The binder covered one face of a small beta sheet in a DUF2283 domain-containing protein from Chloroflexota. This surface offered an exposed strand edge and a hydrophobic patch bordered by acidic side chains. The 92-residue minibinder laid its second helix across the sheet and paired a strand with the edge.

Target sequence: MEQVKVYYDPVGNSLTVWFGEPTREDVSTMVTDDLVVMKDKEGRVIGVEKLFFAAQPGTLRVQFETLTSALDALTK

Starting binder: MVDFIKIYDLLKKGFPNAKVVLYEDDGDYYIELNGYLLYYDEGKRQIIIDLPKSNDIRAKSLARQAMLVAARELGEKNIYFYDDAYRIELSQ

Predicted structure:
């Protein structure tokens, strides 16, 4: 089963998205000053972390949207 | 040479809602961040922050972020995770 886990850390001011199990983490690499990529032992990206990400208390919202309706409209 | 005083200053600035304390014991420095210890292992030439075995996601996130601050200061880009610890390997 595919699962995407999203964590906001108000102490560290970071937003983390896991595409794989965090327990498989082997190495984390700073790609830019504010973006970290977490990889497993096979070099697969299993997570990303946005640094310096601060939200006002209680205001963080996550929107999920599947972008298939536009294609469906074109075919009808 | 690892500048723990500078890392301490950066951690205090980067984590204003965390308890960050700089300790000296017999000429060696280490840093406490919300109860987790960040230290230098001279024999391994590593900066280390140990984690509890519970796989607490919040503990991992905070420890990783603290180590990213240290890695940036040390000019390192990679933080390894093994033996229940985040580790920075010093190349110099």
């Amino acid at each position: 089963m595919e699962q995407v886990k999203v964590y906001y850390d108000p102490v560290g001011n970071s937003l983390t998205v896991w595409f794989g199990e965090p327990t498989r983490e082997d190495v984390s690499t700073m790609v830019t000053d504010d973006l970290v990529v977490m990889k497993d032992k096979e070099g697969r990206v299993i997570g990303v972390e946005k640094l310096f990400f601060a939200a006002q208390p209680g205001t963080l919202r996550v929107q999920f949207e599947t972008l298939t309706s536009a294609l469906d409209a074109l075919t009808k | 040479m690892v500048d723990f005083i500078k890392i301490y200053d950066l951690l205090k600035k980067g984590f204003p809602n965390a308890k960050v304390v700089l300790y000296e014991d017999d000429g060696d420095y280490y840093i406490e961040l919300n109860g987790y210890l960040l230290y230098y292992d001279e024999g391994k030439r590593q900066i280390i922050i140990d984690l509890p075995k519970s796989n607490d996601i919040r503990a991992k996130s905070l420890a990783r972020q603290a180590m990213l601050v240290a890695a940036r200061e040390l000019g390192e880009k990679n933080i390894y995770f093994y033996d229940d610890a985040y580790r920075i390997e010093l190349s110099q």

All structures and outcomes here were computed, not measured, and may be mistaken. Each mutant carried substitutions in the binder and was compared with the incumbent, the best design up to that point.

## Mutant 1: positions 72 and 81

Arg72 to His came with Phe81 to Val. The arginine had contacted target Met30 and hydrogen-bonded to the Asp33 backbone, while Phe81 paired with the target's Asp26 backbone. Predicted affinity was much lower. Val81 kept the pairing, but His72 only grazed Met30, perhaps for lack of reach, and binder Lys60 lost its salt bridge to target Glu25.

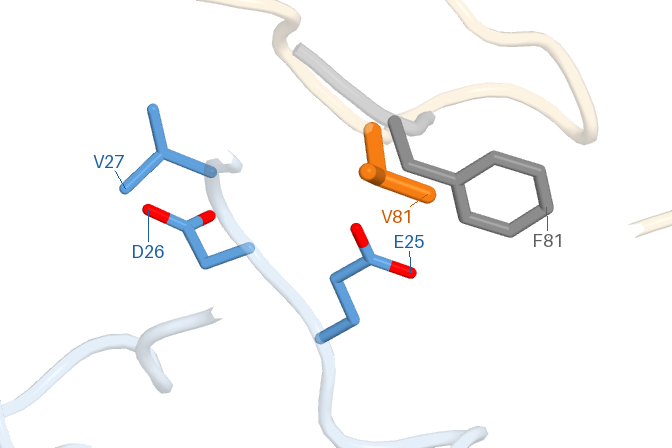
Phe81 to Val near Glu25, Asp26 and Val27, with the old side chain gray, the new one orange and target residues blue. In every panel, a dashed line is a polar contact in that particular model; a bond that most other predictions lack is treated as absent in the text.

## Mutant 2: positions 17 and 78

Asn17 to Leu changed a loop residue that brushed target Pro10, and Asn78 to Leu removed a side chain that touched target Val27 and hydrogen-bonded to Thr29. The pair was predicted to be deleterious. Leu17 met target Val11 and Leu78 rested against Val27 and Thr29, so the contacts gave no clear explanation.

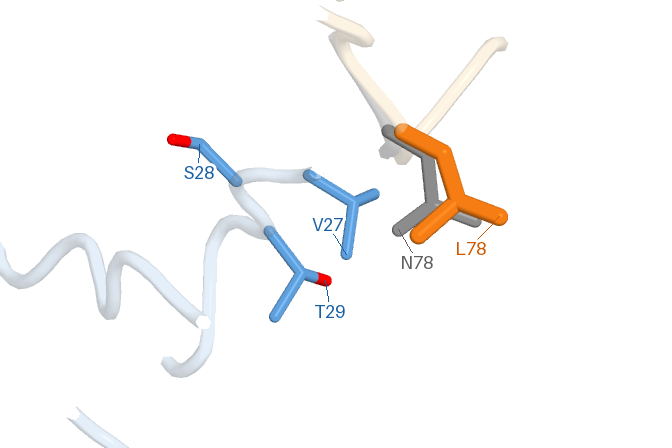
Asn78 to Leu beside target Val27, Ser28 and Thr29.

## Mutant 3: positions 18 and 72

Ala18 to Ser, at the fringe of target Val11, accompanied Arg72 to Trp, over target Met30 and Asp33. Predicted affinity fell. Ser18 stayed marginal, and Trp72 covered both of the arginine's partners without its hydrogen bond. Bulk may be a poor replacement for a flexible cation near an aspartate.

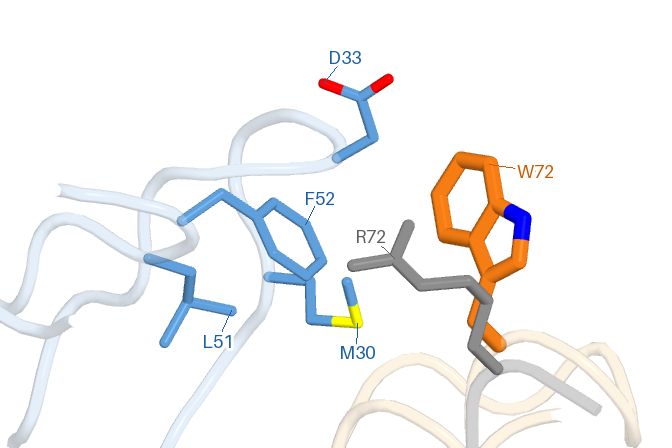
Arg72 to Trp with target Met30, Asp33, Leu51 and Phe52.

## Mutant 4: position 79

Ile79 to Lys altered the binder's pairing strand where its backbone bonded to target Ser28. This was predicted to be strongly deleterious, and the complex could not be modelled reliably. Lysine favors strands less than isoleucine does and may have brought charge into a sheltered spot.

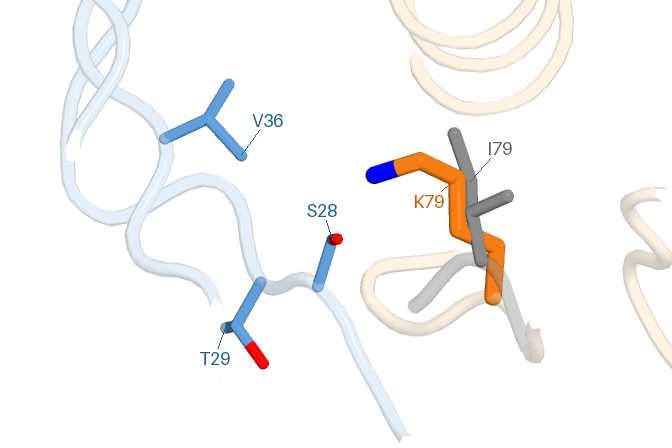
Ile79 to Lys near target Ser28, Thr29 and Val36.

## Mutant 5: positions 71 and 72

Ala71 to Lys and Arg72 to Thr changed helix neighbors that both touched target Met30, the alanine only faintly. Predicted affinity dropped sharply. No dependable binding arrangement emerged, possibly because lysine crowded the methionine or threonine could not reach target Asp33.

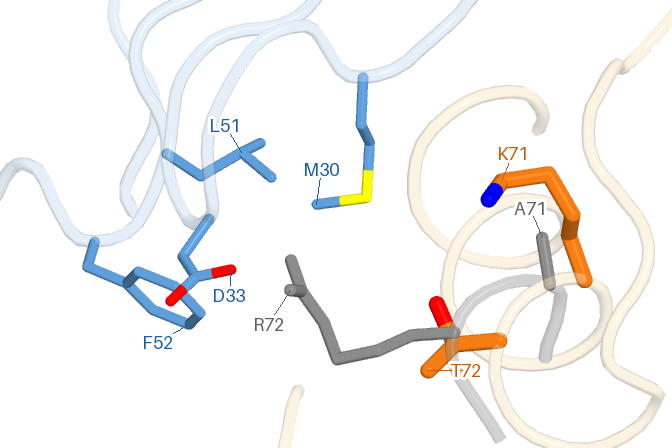
Ala71 to Lys and Arg72 to Thr near target Met30, Asp33, Leu51 and Phe52.

## Mutant 6: positions 77 and 86

Lys77 to Tyr was combined with Tyr86 to Asn. Lys77 had paired with the target's Met30 backbone, and Tyr86 had leaned on and hydrogen-bonded to target Glu25. The mutant was predicted to be highly deleterious. Its placement was too uncertain to interpret, though asparagine may have been too short for Glu25.

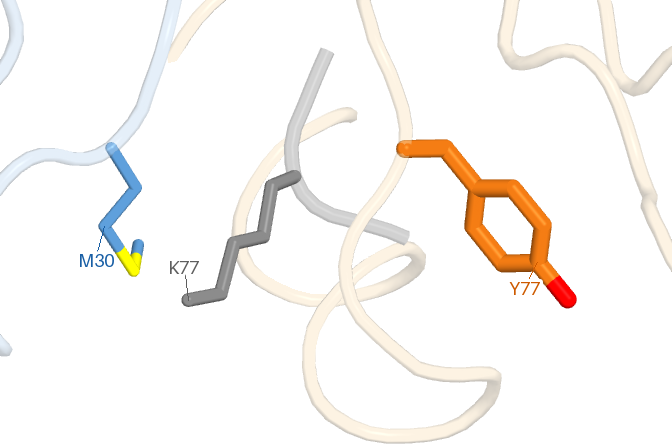
Lys77 to Tyr beside target Met30.

## Mutant 7: position 34

Asn34 to His changed a loop residue with no consistent target partner. It was predicted to be neutral. Histidine found no partner either, which probably explains the indifference.

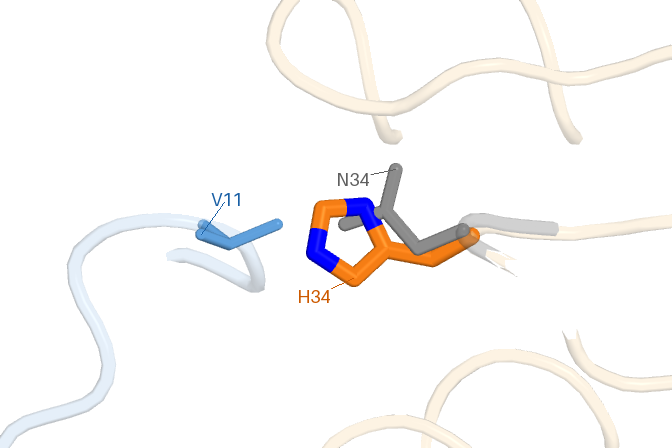
Asn34 to His near target Val11.

## Mutant 8: position 65

Gln65 to His replaced a helix residue that hydrogen-bonded to target Asp9 and Ser14 and touched Gly12. Predicted affinity was higher, and this became the incumbent. His65 bonded to the target's Gly12 backbone and nestled against Asn13, Leu51 and Phe52, while binder Ser61 picked up the bond to Ser14. A polar ring seemed suited to this boundary between loop and hydrophobic patch.

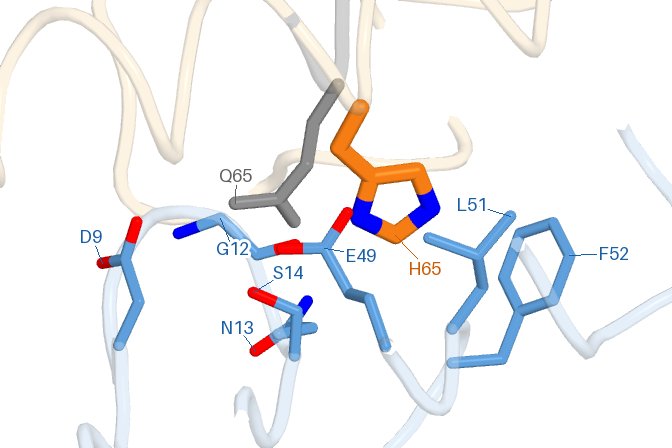
Gln65 to His among target Asp9, Gly12, Asn13, Ser14, Glu49, Leu51 and Phe52.

## Mutant 9: positions 60 and 62

Lys60 to Glu reversed the charge of a residue salt-bridged to target Glu25. Alongside it, Leu62 to Gln changed one that touched target Val11 and bonded through its backbone to Asp9. Predicted affinity was far lower. Glu60 disengaged, plausibly repelled by Glu25, and the polar Gln62 gave up Val11.

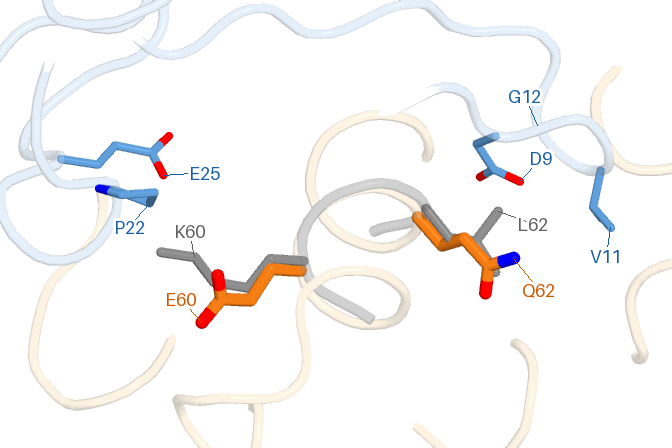
Lys60 to Glu and Leu62 to Gln with target Asp9, Val11, Gly12, Pro22 and Glu25.

## Mutant 10: positions 69 and 86

Val69 to Ile, against target Phe52, was joined by Tyr86 to His, against target Glu25. Together they were predicted to be severely deleterious. His86 kept the hydrogen bond without the tyrosine's close packing, and Ile69 lost Phe52. Binder Ser61 also left target Asp9, suggesting the helix had shifted.

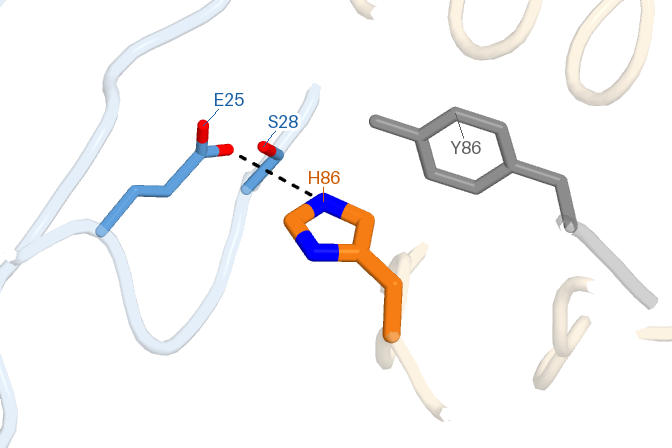
Tyr86 to His near target Glu25 and Ser28, with the old binder laid onto the new pose.

## Mutant 11: positions 60 and 80

Lys60 to Ile removed the charge facing target Glu25, and Tyr80 to Lys replaced a ring lying on target Val27. A steep decline in predicted affinity followed. Lys80 still reached Val27, but Ile60 engaged nothing, making the lost salt bridge a likely contributor.

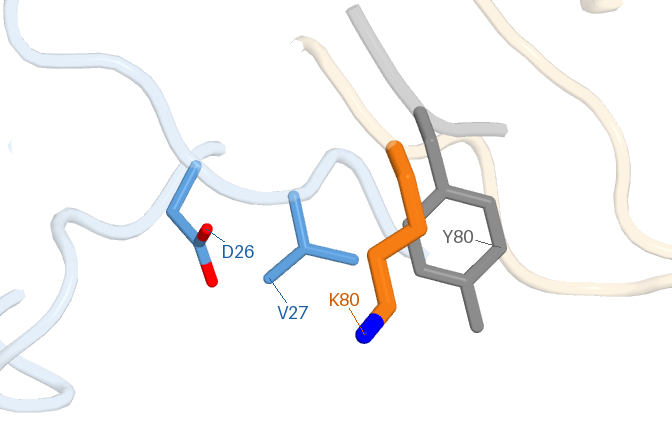
Tyr80 to Lys beside target Asp26 and Val27.

## Mutant 12: positions 64 and 80

Arg64 to Leu changed a residue that formed salt bridges with target Glu25 and Glu49 and lay against Met38. Tyr80 to Phe trimmed the ring over target Val27. Predicted affinity was much lower. Phe80 preserved its contact, whereas Leu64 merely skimmed the glutamates, probably leaving their charges uncompensated.

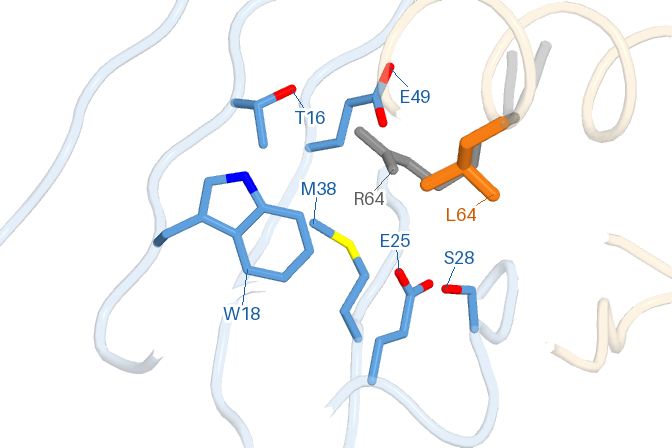
Arg64 to Leu among target Thr16, Trp18, Glu25, Ser28, Met38 and Glu49.

## Mutant 13: positions 34 and 60

Asn34 to Tyr, now just within reach of target Val11, came with Lys60 to Arg, opposite target Glu25. The combination was predicted to be neutral and was not kept. Tyr34 settled against Val11, and Arg60 retained the salt bridge while bonding to the target's Pro22 backbone. Either cation apparently served at position 60.

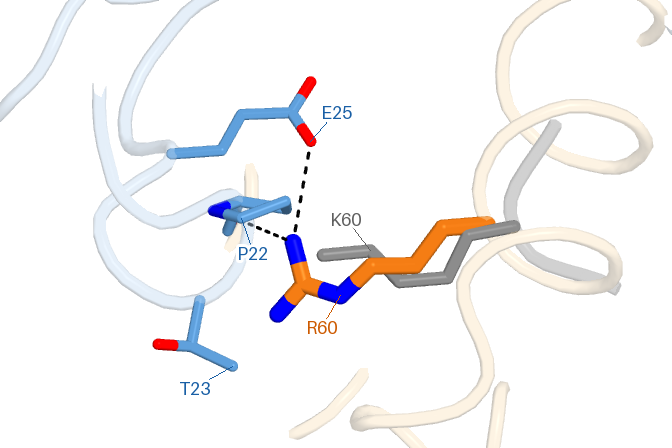
Lys60 to Arg near target Pro22, Thr23 and Glu25.

## Mutant 14: position 57

Ile57 to Asp put a charge on the helix where it rested against target Tyr7 and Pro22. This was predicted to be deleterious. Asp57 kept both neighbors and hydrogen-bonded to Tyr7, but that probably did not repay the cost of shielding a carboxylate from water.

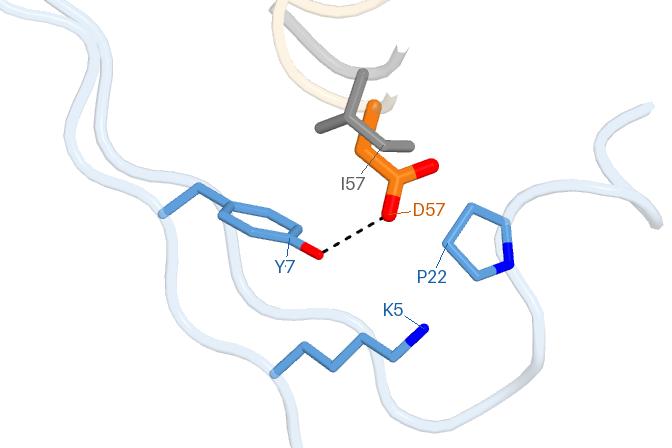
Ile57 to Asp with target Lys5, Tyr7 and Pro22.

## Mutant 15: positions 68 and 71

Leu68 to Tyr and Ala71 to Tyr enlarged adjacent helix side chains. The leucine had sat on target Met30, Val36 and Leu51, and the alanine had brushed Met30. Predicted affinity plunged, and no trustworthy complex was obtained. The rings may have overfilled the space together, or a hydroxyl may have been buried without a partner.

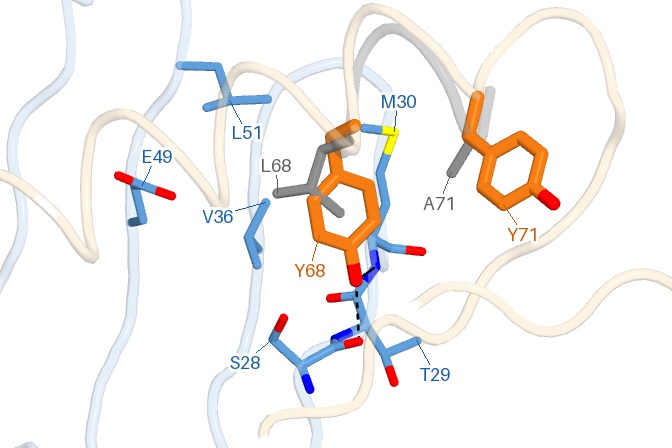
Leu68 to Tyr and Ala71 to Tyr near target Ser28, Thr29, Met30, Val36, Glu49 and Leu51.

## Mutant 16: positions 17 and 61

Asn17 to Lys, by now against target Val11, was paired with Ser61 to Ala, which removed a hydroxyl bonded to target Asp9 and Ser14. Predicted affinity was lower. Lys17 maintained its contact, while Ala61 could make neither hydrogen bond, the likelier source of the loss.

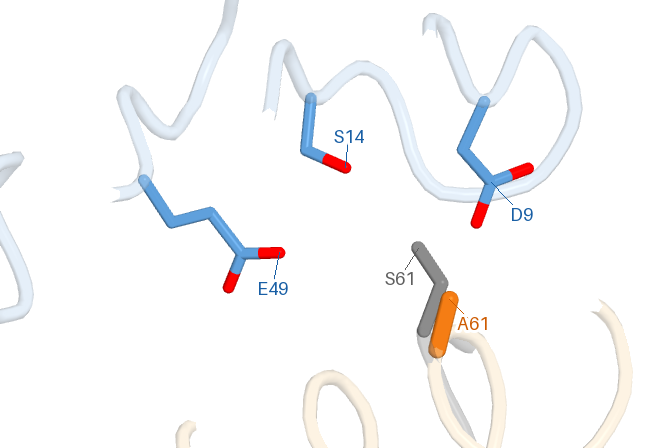
Ser61 to Ala near target Asp9, Ser14 and Glu49.

## Mutant 17: positions 68 and 69

Leu68 to Phe changed the residue over target Met30, Val36 and Leu51, and Val69 to Ile the one against target Phe52. The pair was predicted to be beneficial and joined His65 in the incumbent. Phe68 spread across target Ser28, Thr29, Met30 and Val36, and Ile69 held Phe52 this time. Fuller hydrophobic coverage may have helped, though neither substitution was tested alone.

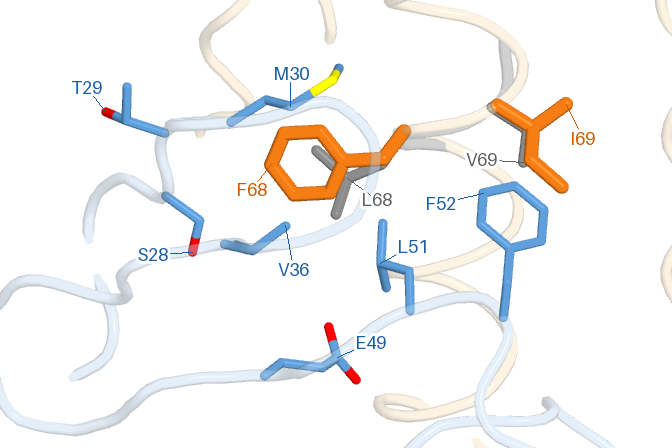
Leu68 to Phe and Val69 to Ile with target Ser28, Thr29, Met30, Val36, Glu49, Leu51 and Phe52.

## Mutant 18: positions 15 and 60

Phe15 to Glu replaced a ring lying on target Gly12, and Lys60 to Asn neutralized the partner of target Glu25. The result was predicted to be strongly deleterious. Glu15 hardly met Gly12 and Asn60 lost hold of the target, so both nonpolar contact and charge pairing probably suffered.

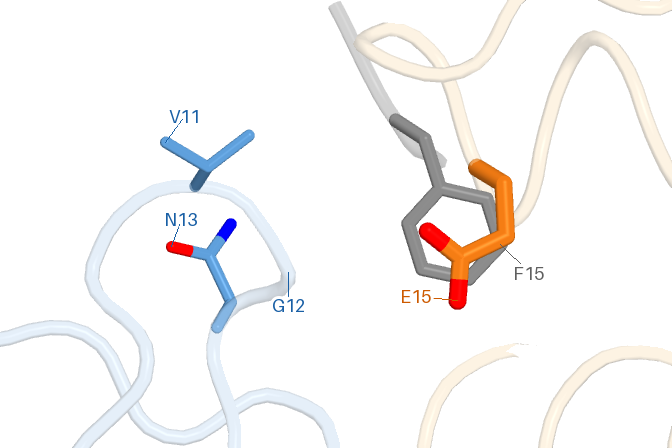
Phe15 to Glu beside target Val11, Gly12 and Asn13.

## Mutant 19: positions 78 and 79

Asn78 to Thr and Ile79 to Val altered the pairing strand, where the asparagine hydrogen-bonded to target Thr29 and the isoleucine paired with the Ser28 backbone. Predicted affinity rose, and both were kept. Val79 preserved the pairing, while Thr78 only lightly touched target Val27, Ser28 and Thr29. The contacts did not explain the gain, although compact beta-branched residues generally suit strands.

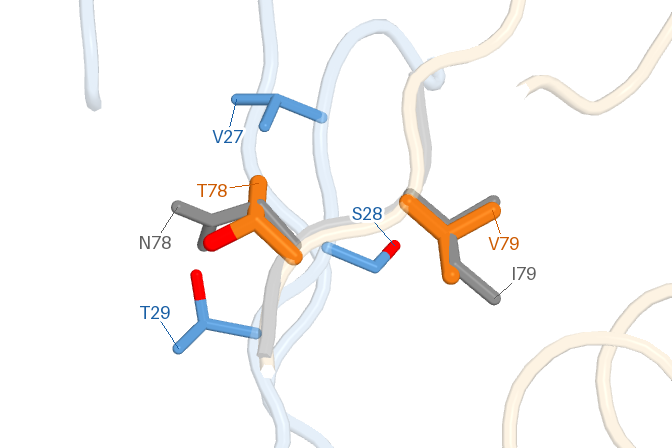
Asn78 to Thr and Ile79 to Val along target Val27, Ser28 and Thr29.

## What the predictions favored

The best design was mutant 19, carrying His65, Phe68, Ile69, Thr78 and Val79. Its predicted affinity was far higher than the starting binder's, and its interface was modelled with confidence.

Final binder: MVDFIKIYDLLKKGFPNAKVVLYEDDGDYYIELNGYLLYYDEGKRQIIIDLPKSNDIRAKSLARHAMFIAARELGEKTVYFYDDAYRIELSQ

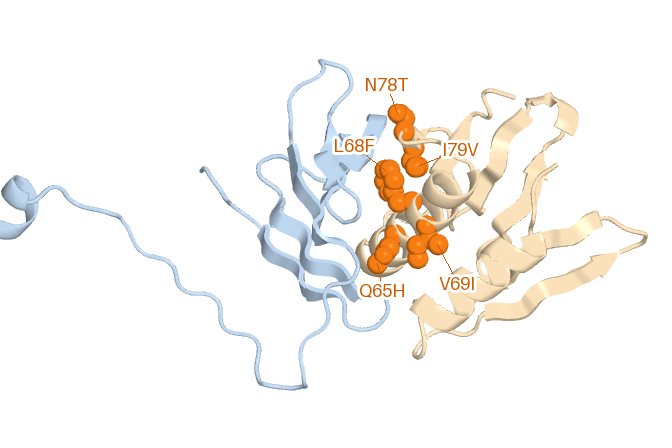
The final complex, with the target pale blue, the binder pale orange and side chains that differ from the start as orange spheres.

The predictions favored a helix matched to the target's mixed surface. Toward the acidic side, that meant Lys or Arg at binder position 60 for target Glu25, Arg64 for Glu25 and Glu49, and Ser61 for Asp9 and Ser14. His65 suited the boundary by target Gly12 and Phe52. Phe68 and Ile69 covered the hydrophobic patch, with Arg72 reaching target Met30 and Asp33. Nonpolar residues at binder positions 15, 57 and 62 met target Gly12, Tyr7 and Val11, respectively.

Along the target's edge from Asp26 to Met30, the favored binder paired its backbone through positions 77, 79 and 81, with beta-branched residues at 78 and 79 and Tyr86 against target Glu25.

The clearest things to avoid were charges in place of Ile57 or Ile79, each predicted to be deleterious alone. Combined substitutions also argued, less directly, against removing the positive charges at 60, 64 or 72, losing the hydroxyl at 61, shrinking Tyr86 or enlarging Ala71.